A glutamate on one of the target's helices is the landmark of this site: in the starting model, binder arginines pair with its charge while a leucine and a methionine rest against it. The target is a bacterial chromosome partitioning protein, possibly just one domain of it, and the binder is a 77-residue minibinder.

Target sequence: MIVLFGGQKGGSGKSTLAMNVGALLASQGKDVLMIDGNSTQGTLSNWAARRESTELPQLTYVEKSGNLYKTLDSLRSKYDHVIVDTGGQDSKEFRTAMLAADVMISPIKPTQADTETLVYVSSLIEQALEMNAELKCYIVVSQARPNPRIKAVEETRTLVSSLEFFSLLDSVIYTRKSYEDAVAAGASAAEMGDKKAAIEIENLVNEVFS

Starting binder: VREELERTAADREAVLERMKTALEVMRVLRRAFERSGSPAPVELAADFMANGSLSAEANRRVAEAFARRFGLESLLR

Backbone model:
Amino acid sequence: MIVLFGGQKGGSGKSTLAMNVGALLASQGKDVLMIDGNSTQGTLSNWAARRESTELPQLTYVEKSGNLYKTLDSLRSKYDHVIVDTGGQDSKEFRTAMLAADVMISPIKPTQADTETLVYVSSLIEQALEMNAELKCYIVVSQARPNPRIKAVEETRTLVSSLEFFSLLDSVIYTRKSYEDAVAAGASAAEMGDKKAAIEIENLVNEVFS
Amino acid sequence: VREELERTAADREAVLERMKTALEVMRVLRRAFERSGSPAPVELAADFMANGSLSAEANRRVAEAFARRFGLESLLR
Repeated sequence: MIVLFGGQKGGSGKSTLAMNVGALLASQGKDVLMIDGNSTQGTLSNWAARRESTELPQLTYVEKSGNLYKTLDSLRSKYDHVIVDTGGQDSKEFRTAMLAADVMISPIKPTQADTETLVYVSSLIEQALEMNAELKCYIVVSQARPNPRIKAVEETRTLVSSLEFFSLLDSVIYTRKSYEDAVAAGASAAEMGDKKAAIEIENLVNEVFS
Repeated sequence: VREELERTAADREAVLERMKTALEVMRVLRRAFERSGSPAPVELAADFMANGSLSAEANRRVAEAFARRFGLESLLR
């Protein structure tokens, strides 16, 4: 399955989620390719390079910029999963990857949900659906506070329900120091020993990959 | 603040209009190659999404695909 992380402004947690999802799938014995489609930042590639200095299971990764369609189409049959990380809310990488992806996941920080951004990305999805009718696009609430009574999550749910081309996942990703520490260590939050982070990433993977 | 809000609204409308035009390009590409089984429409769509336009070669391929689909190949000569 080709899974694309994109469609939101920087700081939404796209790269962090891609890292944690990729690490979990690899730990389950899946053959996973990670694609860093954000060459100007290189966040995923830098993380993967740090991981090479650890005793953790290694992940196959590549950097690729520009039109990703042919790359993804050719690699689809070579891996159990291909995880694509893209930069910004819109890019050549994001637009072209949607033509090959099975799933797109757009993490949204509740306090930064932006109607104009979501409407814009919805228009890009509509274009992609003309060529890739099976594409499924999800929003996941990320960087939520652990307090379950936070109204910002419910406000995000209401906003997403008004959009034609997105579905909101039941999974919620909370703000945790382990996500930050894991990036610096070339690890996942689960590999750092955070059991709560491990559960929420497992929930996300079970919701999307089942 | 008021001028900024008006500019933002106008900017959004212009972006949405470009997106509607792009959607029409996607529909043209899909219709030109419908039933062909070729990967060409998706590859051309990817080039368009990456570059914001179709090349002269891409436009010729679209015209050829339409002519073949509708039996108008003589118009390509």

The structures and outcomes here are all computational predictions, judged at the interface, with nothing measured experimentally.

That glutamate is Glu130. The binder's first helix runs along the target from Glu116, past Tyr120 and Gln127, to Glu130. Its second helix covers the target's Tyr69, Leu99 and Met131 and reaches Asn67, Lys70 and Arg95. Each mutant is made from the current lead, meaning the best design so far, and compared with it.

## Mutant 1: R27H

The binder's Arg27, on the first helix, forms salt bridges with the target's Glu126 and Glu130 and also lies against Glu130. With R27H, predicted affinity decreases. The mutant has no reliable docked structure, so there are no new contacts to inspect. Histidine is shorter and mostly uncharged at neutral pH, which probably makes it a poor partner for these carboxylates.

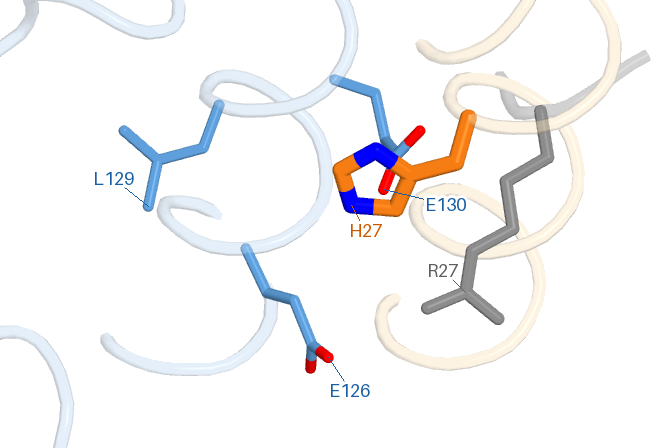
R27H overlaid on the earlier design's pose near Glu126, Leu129 and Glu130, with the old side chain gray, the new one orange and target residues blue. These views use one predicted model apiece and draw its polar contacts as dashes; the discussion ignores those that don't recur across predictions.

## Mutant 2: R27N

R27N puts a small amide in place of the same bridging arginine. Predicted affinity again decreases, and the binder's placement is uncertain. Asparagine can donate hydrogen bonds, but it likely lacks both the reach and the charge needed here.

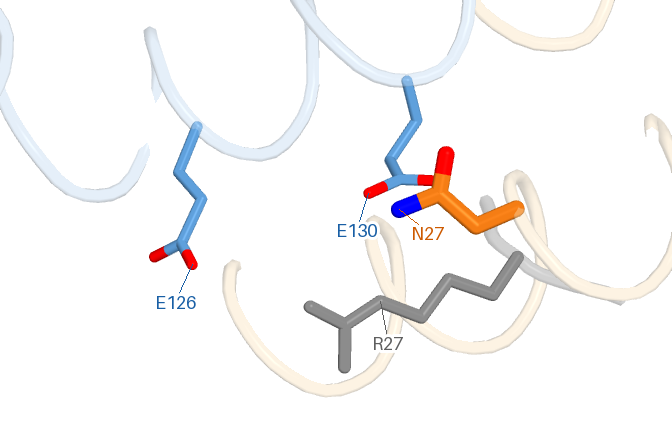
R27N superimposed on the earlier pose, beside the target's Glu126 and Glu130.

## Mutant 3: R27Q

R27Q offers Glu126 and Glu130 a longer amide instead of Arg27. The decrease in predicted affinity is large, with no dependable pose. Extra length evidently does not make up for the missing charge, though nothing shows why glutamine fares worse than asparagine.

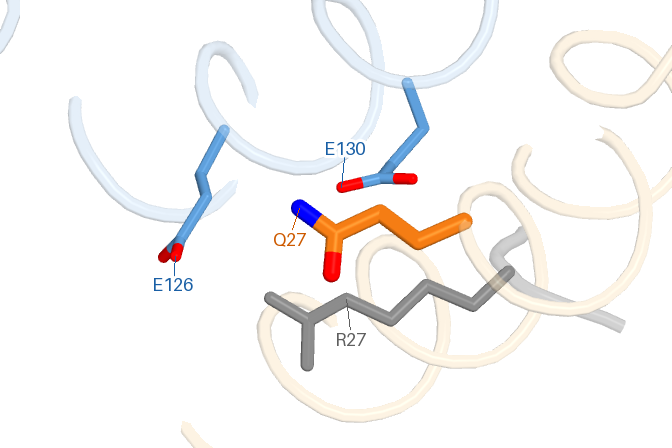
R27Q placed on the earlier pose, with the target's Glu126 and Glu130.

## Mutant 4: R30K

One helical turn along, the binder's Arg30 also forms a salt bridge with Glu130. R30K keeps the positive charge, yet predicted affinity decreases and the complex cannot be modelled with confidence. Charge alone seems insufficient. Arginine reaches a little farther, and its flat guanidinium group can engage both oxygens of a carboxylate, which may matter here. The starting design remains the current lead.

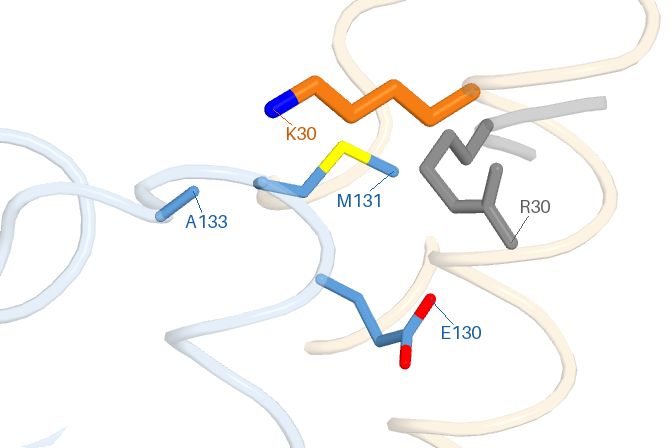
R30K overlaid on the earlier pose near the target's Glu130, Met131 and Ala133.

## Mutant 5: A22V

Ala22, on the binder's first helix, only grazes the target's Gln127. A22V increases predicted affinity and becomes the current lead. Valine now sits against Gln127, and the backbone of the binder's Met19 gains a hydrogen bond to that same glutamine. In this setting, the added methyl groups plausibly fill a little space and help position the Gln127 side chain.

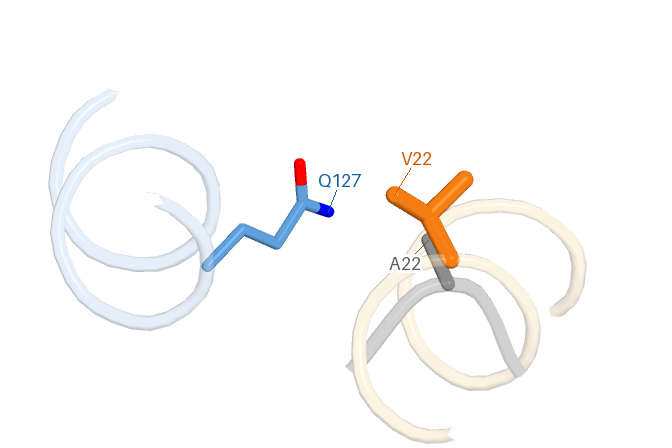
A22V next to the target's Gln127.

## Mutant 6: A46E

On the binder's second helix, Ala46 lies against the ring of the target's Tyr69. Predicted affinity decreases sharply with A46E, and no trustworthy pose emerges. An alanine in contact with a ring suggests a close fit, where glutamate would add bulk and a charge that is costly to shield from water.

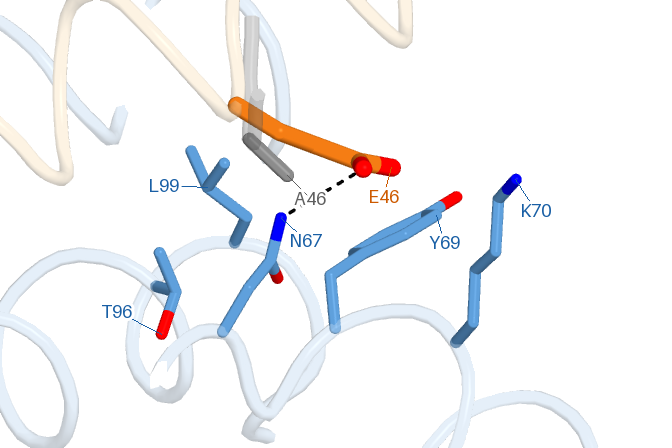
A46E among the target's Asn67, Tyr69, Lys70, Thr96 and Leu99.

## Mutant 7: R30P/P41R

R30P/P41R replaces the binder's Arg30, a salt-bridge partner of Glu130, and its Pro41, which touches the target's Met131 from the second helix. The pair brings a large decrease in predicted affinity and leaves the binding mode unresolved. Proline cannot pair with Glu130 and tends to disrupt a helix, while arginine brings charge to a nonpolar contact. Either swap could be responsible.

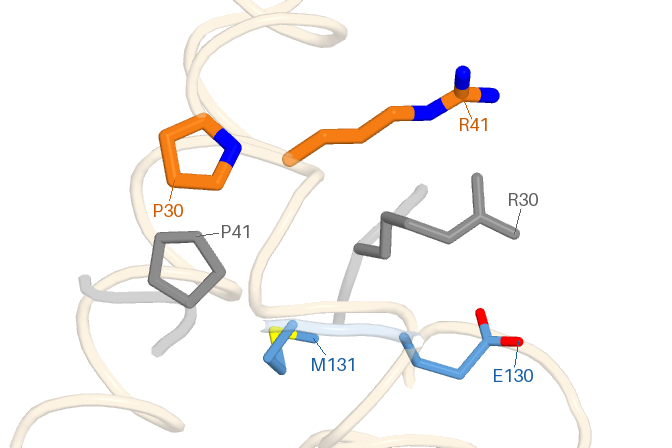
R30P/P41R superimposed on the earlier pose, with the target's Glu130 and Met131.

## Mutant 8: E43F/A46Y

The binder's Glu43 rests against the target's Tyr69 and Lys70, and Ala46 against Tyr69. E43F/A46Y makes both aromatic. Predicted affinity decreases steeply, without a credible docked model. Rings can stack on tyrosine given room, but these may crowd the surface, and an acid beside Lys70 is lost too. The two swaps cannot be judged separately.

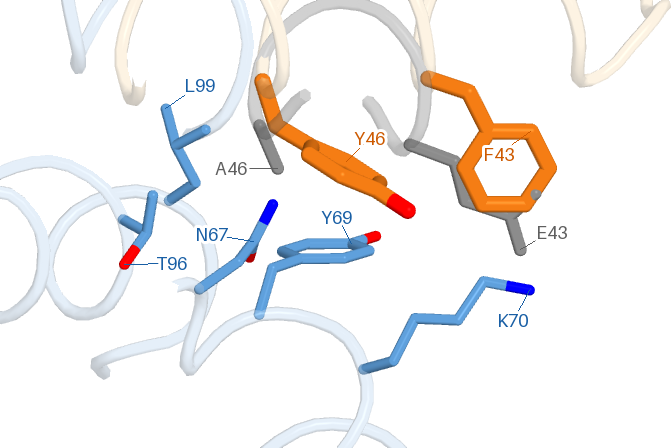
E43F/A46Y near the target's Asn67, Tyr69, Lys70, Thr96 and Leu99.

## Mutant 9: A45R

Ala45, another small residue on the binder's second helix, contacts the target's Met131. A45R causes a large decrease in predicted affinity, and the pose is unreliable. Tyr69, Leu99 and Met131 form a largely hydrophobic patch on the target, which probably has neither space for arginine nor a partner for its charge.

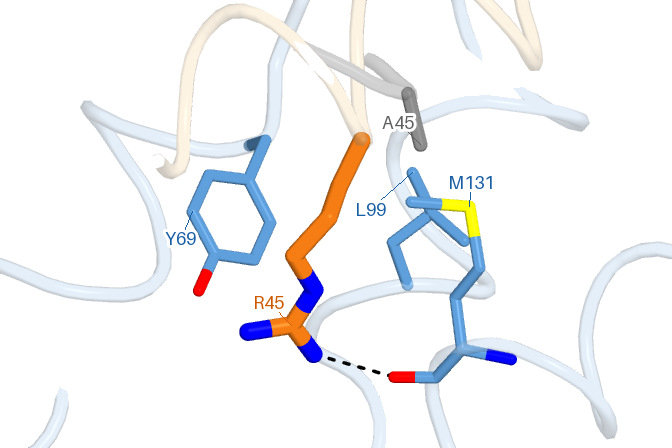
A45R beside the target's Tyr69, Leu99 and Met131.

## Mutant 10: R27V/R30F

R27V/R30F exchanges both binder arginines facing the target's Glu126 and Glu130 for hydrophobic residues. Predicted affinity decreases greatly, and the binder finds no convincing placement. Neither new side chain can form a salt bridge, so the glutamates presumably go unpartnered. That fits the single swaps at both positions, although the loss cannot be divided between them.

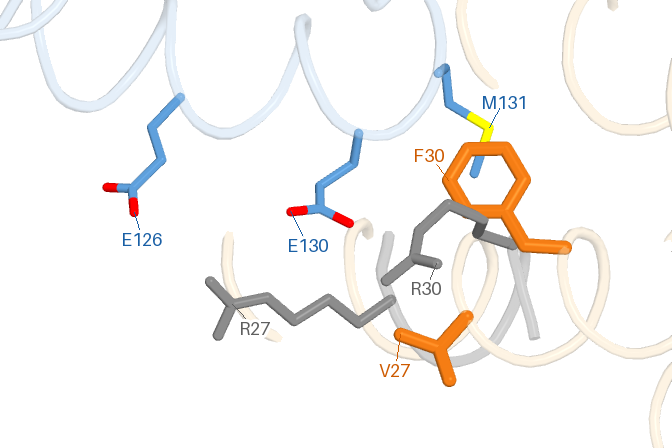
R27V/R30F overlaid on the earlier pose, with the target's Glu126, Glu130 and Met131.

## Mutant 11: R27Y

R27Y replaces the arginine spanning Glu126 and Glu130 with a long aromatic residue tipped by a hydroxyl. The result is a decrease in predicted affinity and another doubtful pose. Tyrosine can hydrogen bond to a carboxylate, but like the other replacements here it lacks a firm positive charge, the likeliest common cause.

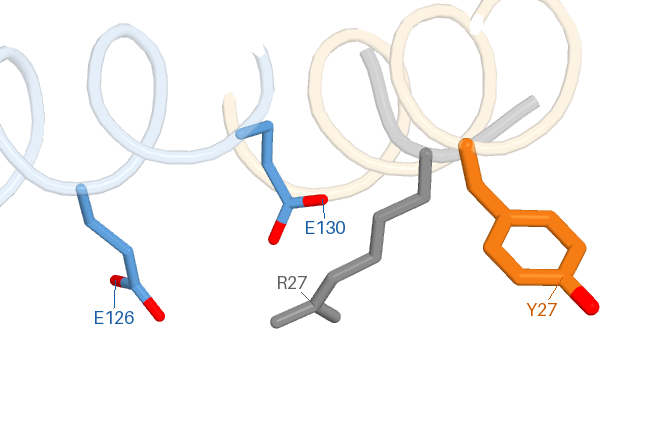
R27Y facing the target's Glu126 and Glu130.

## Mutant 12: V42E

Val42, on the binder's second helix, nestles among the target's Tyr69, Leu99 and Met131. With V42E, predicted affinity decreases.

Glutamate still touches Tyr69 and Met131 but loses Leu99. Elsewhere, the binder's Met26 picks up Met131 and its Glu43 forms a salt bridge with Lys70, while Arg27 loses its bridge to Glu126. A carboxylate against a hydrophobic patch is the likely cost. The A22V design is still the current lead.

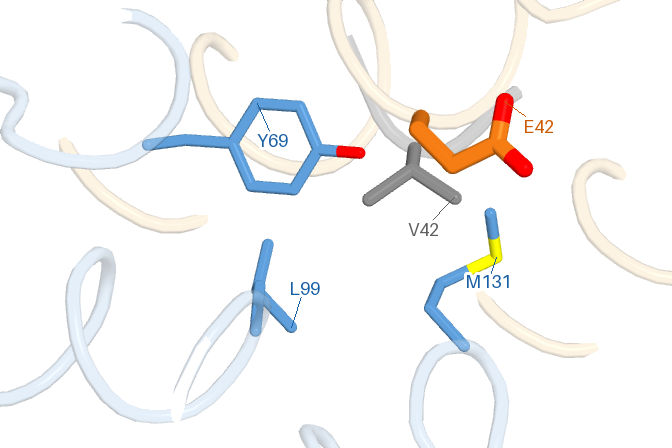
V42E with the target's Tyr69, Leu99 and Met131.

## Mutant 13: T21S

Thr21, on the binder's first helix, makes no consistent contact with the target, and T21S removes just a methyl group. Predicted affinity increases substantially, making this the current lead, with both A22V and T21S.

Serine makes no consistent contact either. The binder's Met26 gains Met131 and its Glu43 bridges to Lys70, while Arg27 lets go of Glu126, Pro41 of Met131 and Val42 of Leu99. Much of this rearrangement also appears with V42E, which goes the other way, so the contacts do not explain the gain. A subtle change in how the binder's helices sit is possible, but that is a guess.

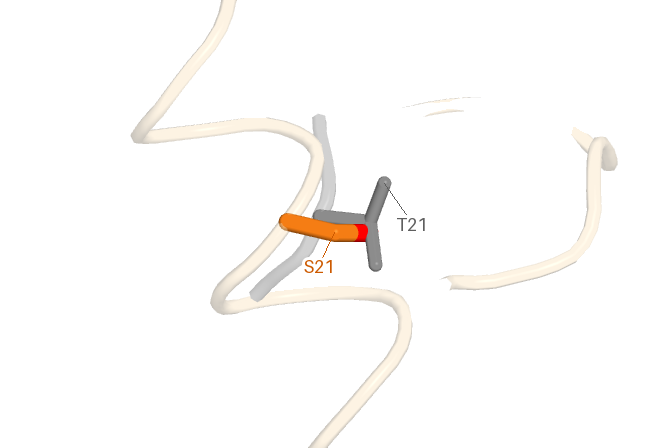
T21S, with no target residue near enough to draw.

## Mutant 14: V22A/G52D

The binder's Val22 rests on Gln127, and Gly52, in a loop after the second helix, makes a backbone hydrogen bond to the target's Arg95. V22A/G52D restores the original alanine and adds an acid to the loop. An increase in predicted affinity makes this the current lead.

Ala22 again only skims Gln127, and Asp52 has little contact with Arg95. The backbone of the binder's Asn51 now hydrogen bonds to Arg95, and Met26 loses Met131. Aspartate may reshape the loop or attract the arginine from a distance, but no salt bridge appears and neither swap can be credited alone. Valine at position 22 is evidently dispensable in this combination.

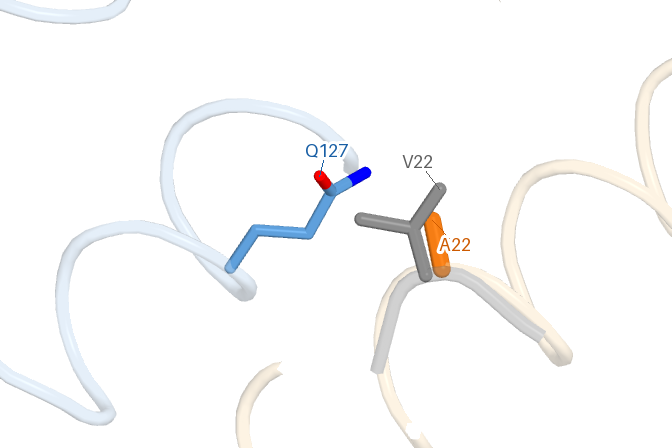
The V22A swap beside the target's Gln127.

## Mutant 15: R30Y

In the current lead, the binder's Arg30 both lies against Glu130 and forms a salt bridge with it. R30Y decreases predicted affinity by a wide margin.

The tyrosine settles on the target's Met131 instead, and the binder's Phe33 loses its own contact there. Farther along the helix, Arg12 loses a salt bridge with the target's Glu116, and Met19 parts from Tyr120. This suggests that Arg30 helps hold the whole first helix in position.

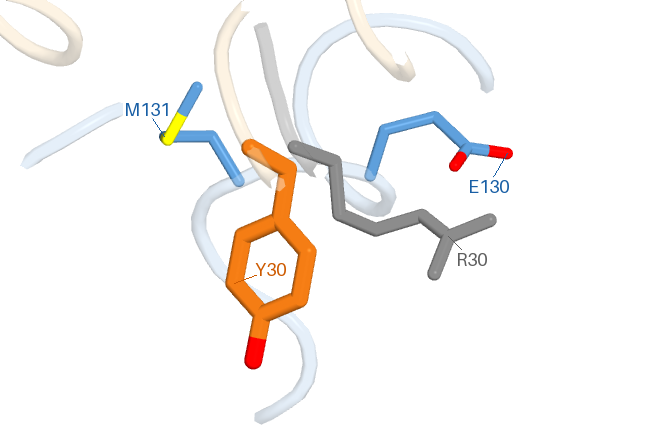
R30Y near the target's Glu130 and Met131.

## Mutant 16: L29R/E43D

The binder's Leu29, on the first helix, just brushes Met131, while Glu43 contacts Lys70 and pairs with its charge. L29R/E43D produces a large decrease in predicted affinity, with no well-defined pose. Arginine may be unwelcome near the methionine, and aspartate may be too short for Lys70 as well as less suited to a helix. Their shares of the loss are unknown.

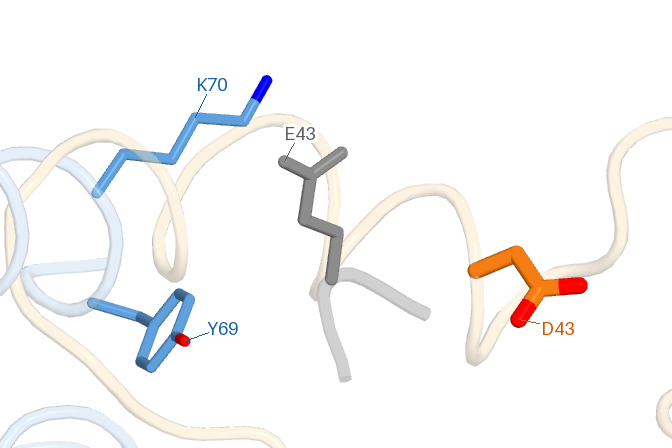
The E43D swap overlaid on the earlier pose, with the target's Tyr69 and Lys70.

## What the target wants

The best design is mutant 14. With position 22 back to alanine, it differs from the start only by T21S/G52D. Its predicted affinity is much higher, and its interface is modelled with confidence.

Final binder: VREELERTAADREAVLERMKSALEVMRVLRRAFERSGSPAPVELAADFMANDSLSAEANRRVAEAFARRFGLESLLR

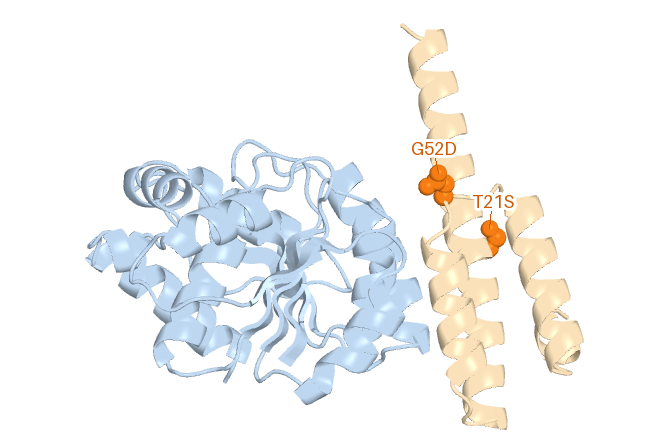
The whole final complex, with the target pale blue, the binder pale orange and the side chains that differ from the start as orange spheres.

The predictions favor arginine at binder positions 27 and 30, both paired with the target's Glu130. Even lysine falls short at 30, whereas Arg27's bridge to Glu126 appears expendable. Against Tyr69 and Met131, they favor compact nonpolar residues: Val42, Ala45 and Ala46. Glu43 suits the neighboring Lys70, though it is never swapped alone.

Other binder residues support the modelled interface without being tested. Arg12 pairs with Glu116, and Met19, Leu23 and Met26 supply hydrophobic contact along the target helix from Tyr120 to Glu130. Phe33 touches Met131, Asp47 hydrogen bonds to Asn67, Met49 covers Leu99, and the backbones of Met49 and Asn51 engage Arg95.

On these predictions, avoid replacing the arginines at Glu130 or pushing long, charged side chains into the hydrophobic patch. The gains come from modest swaps at or beyond the interface's edge, with Ser21 and Asp52 retained, though the reasons for them remain uncertain.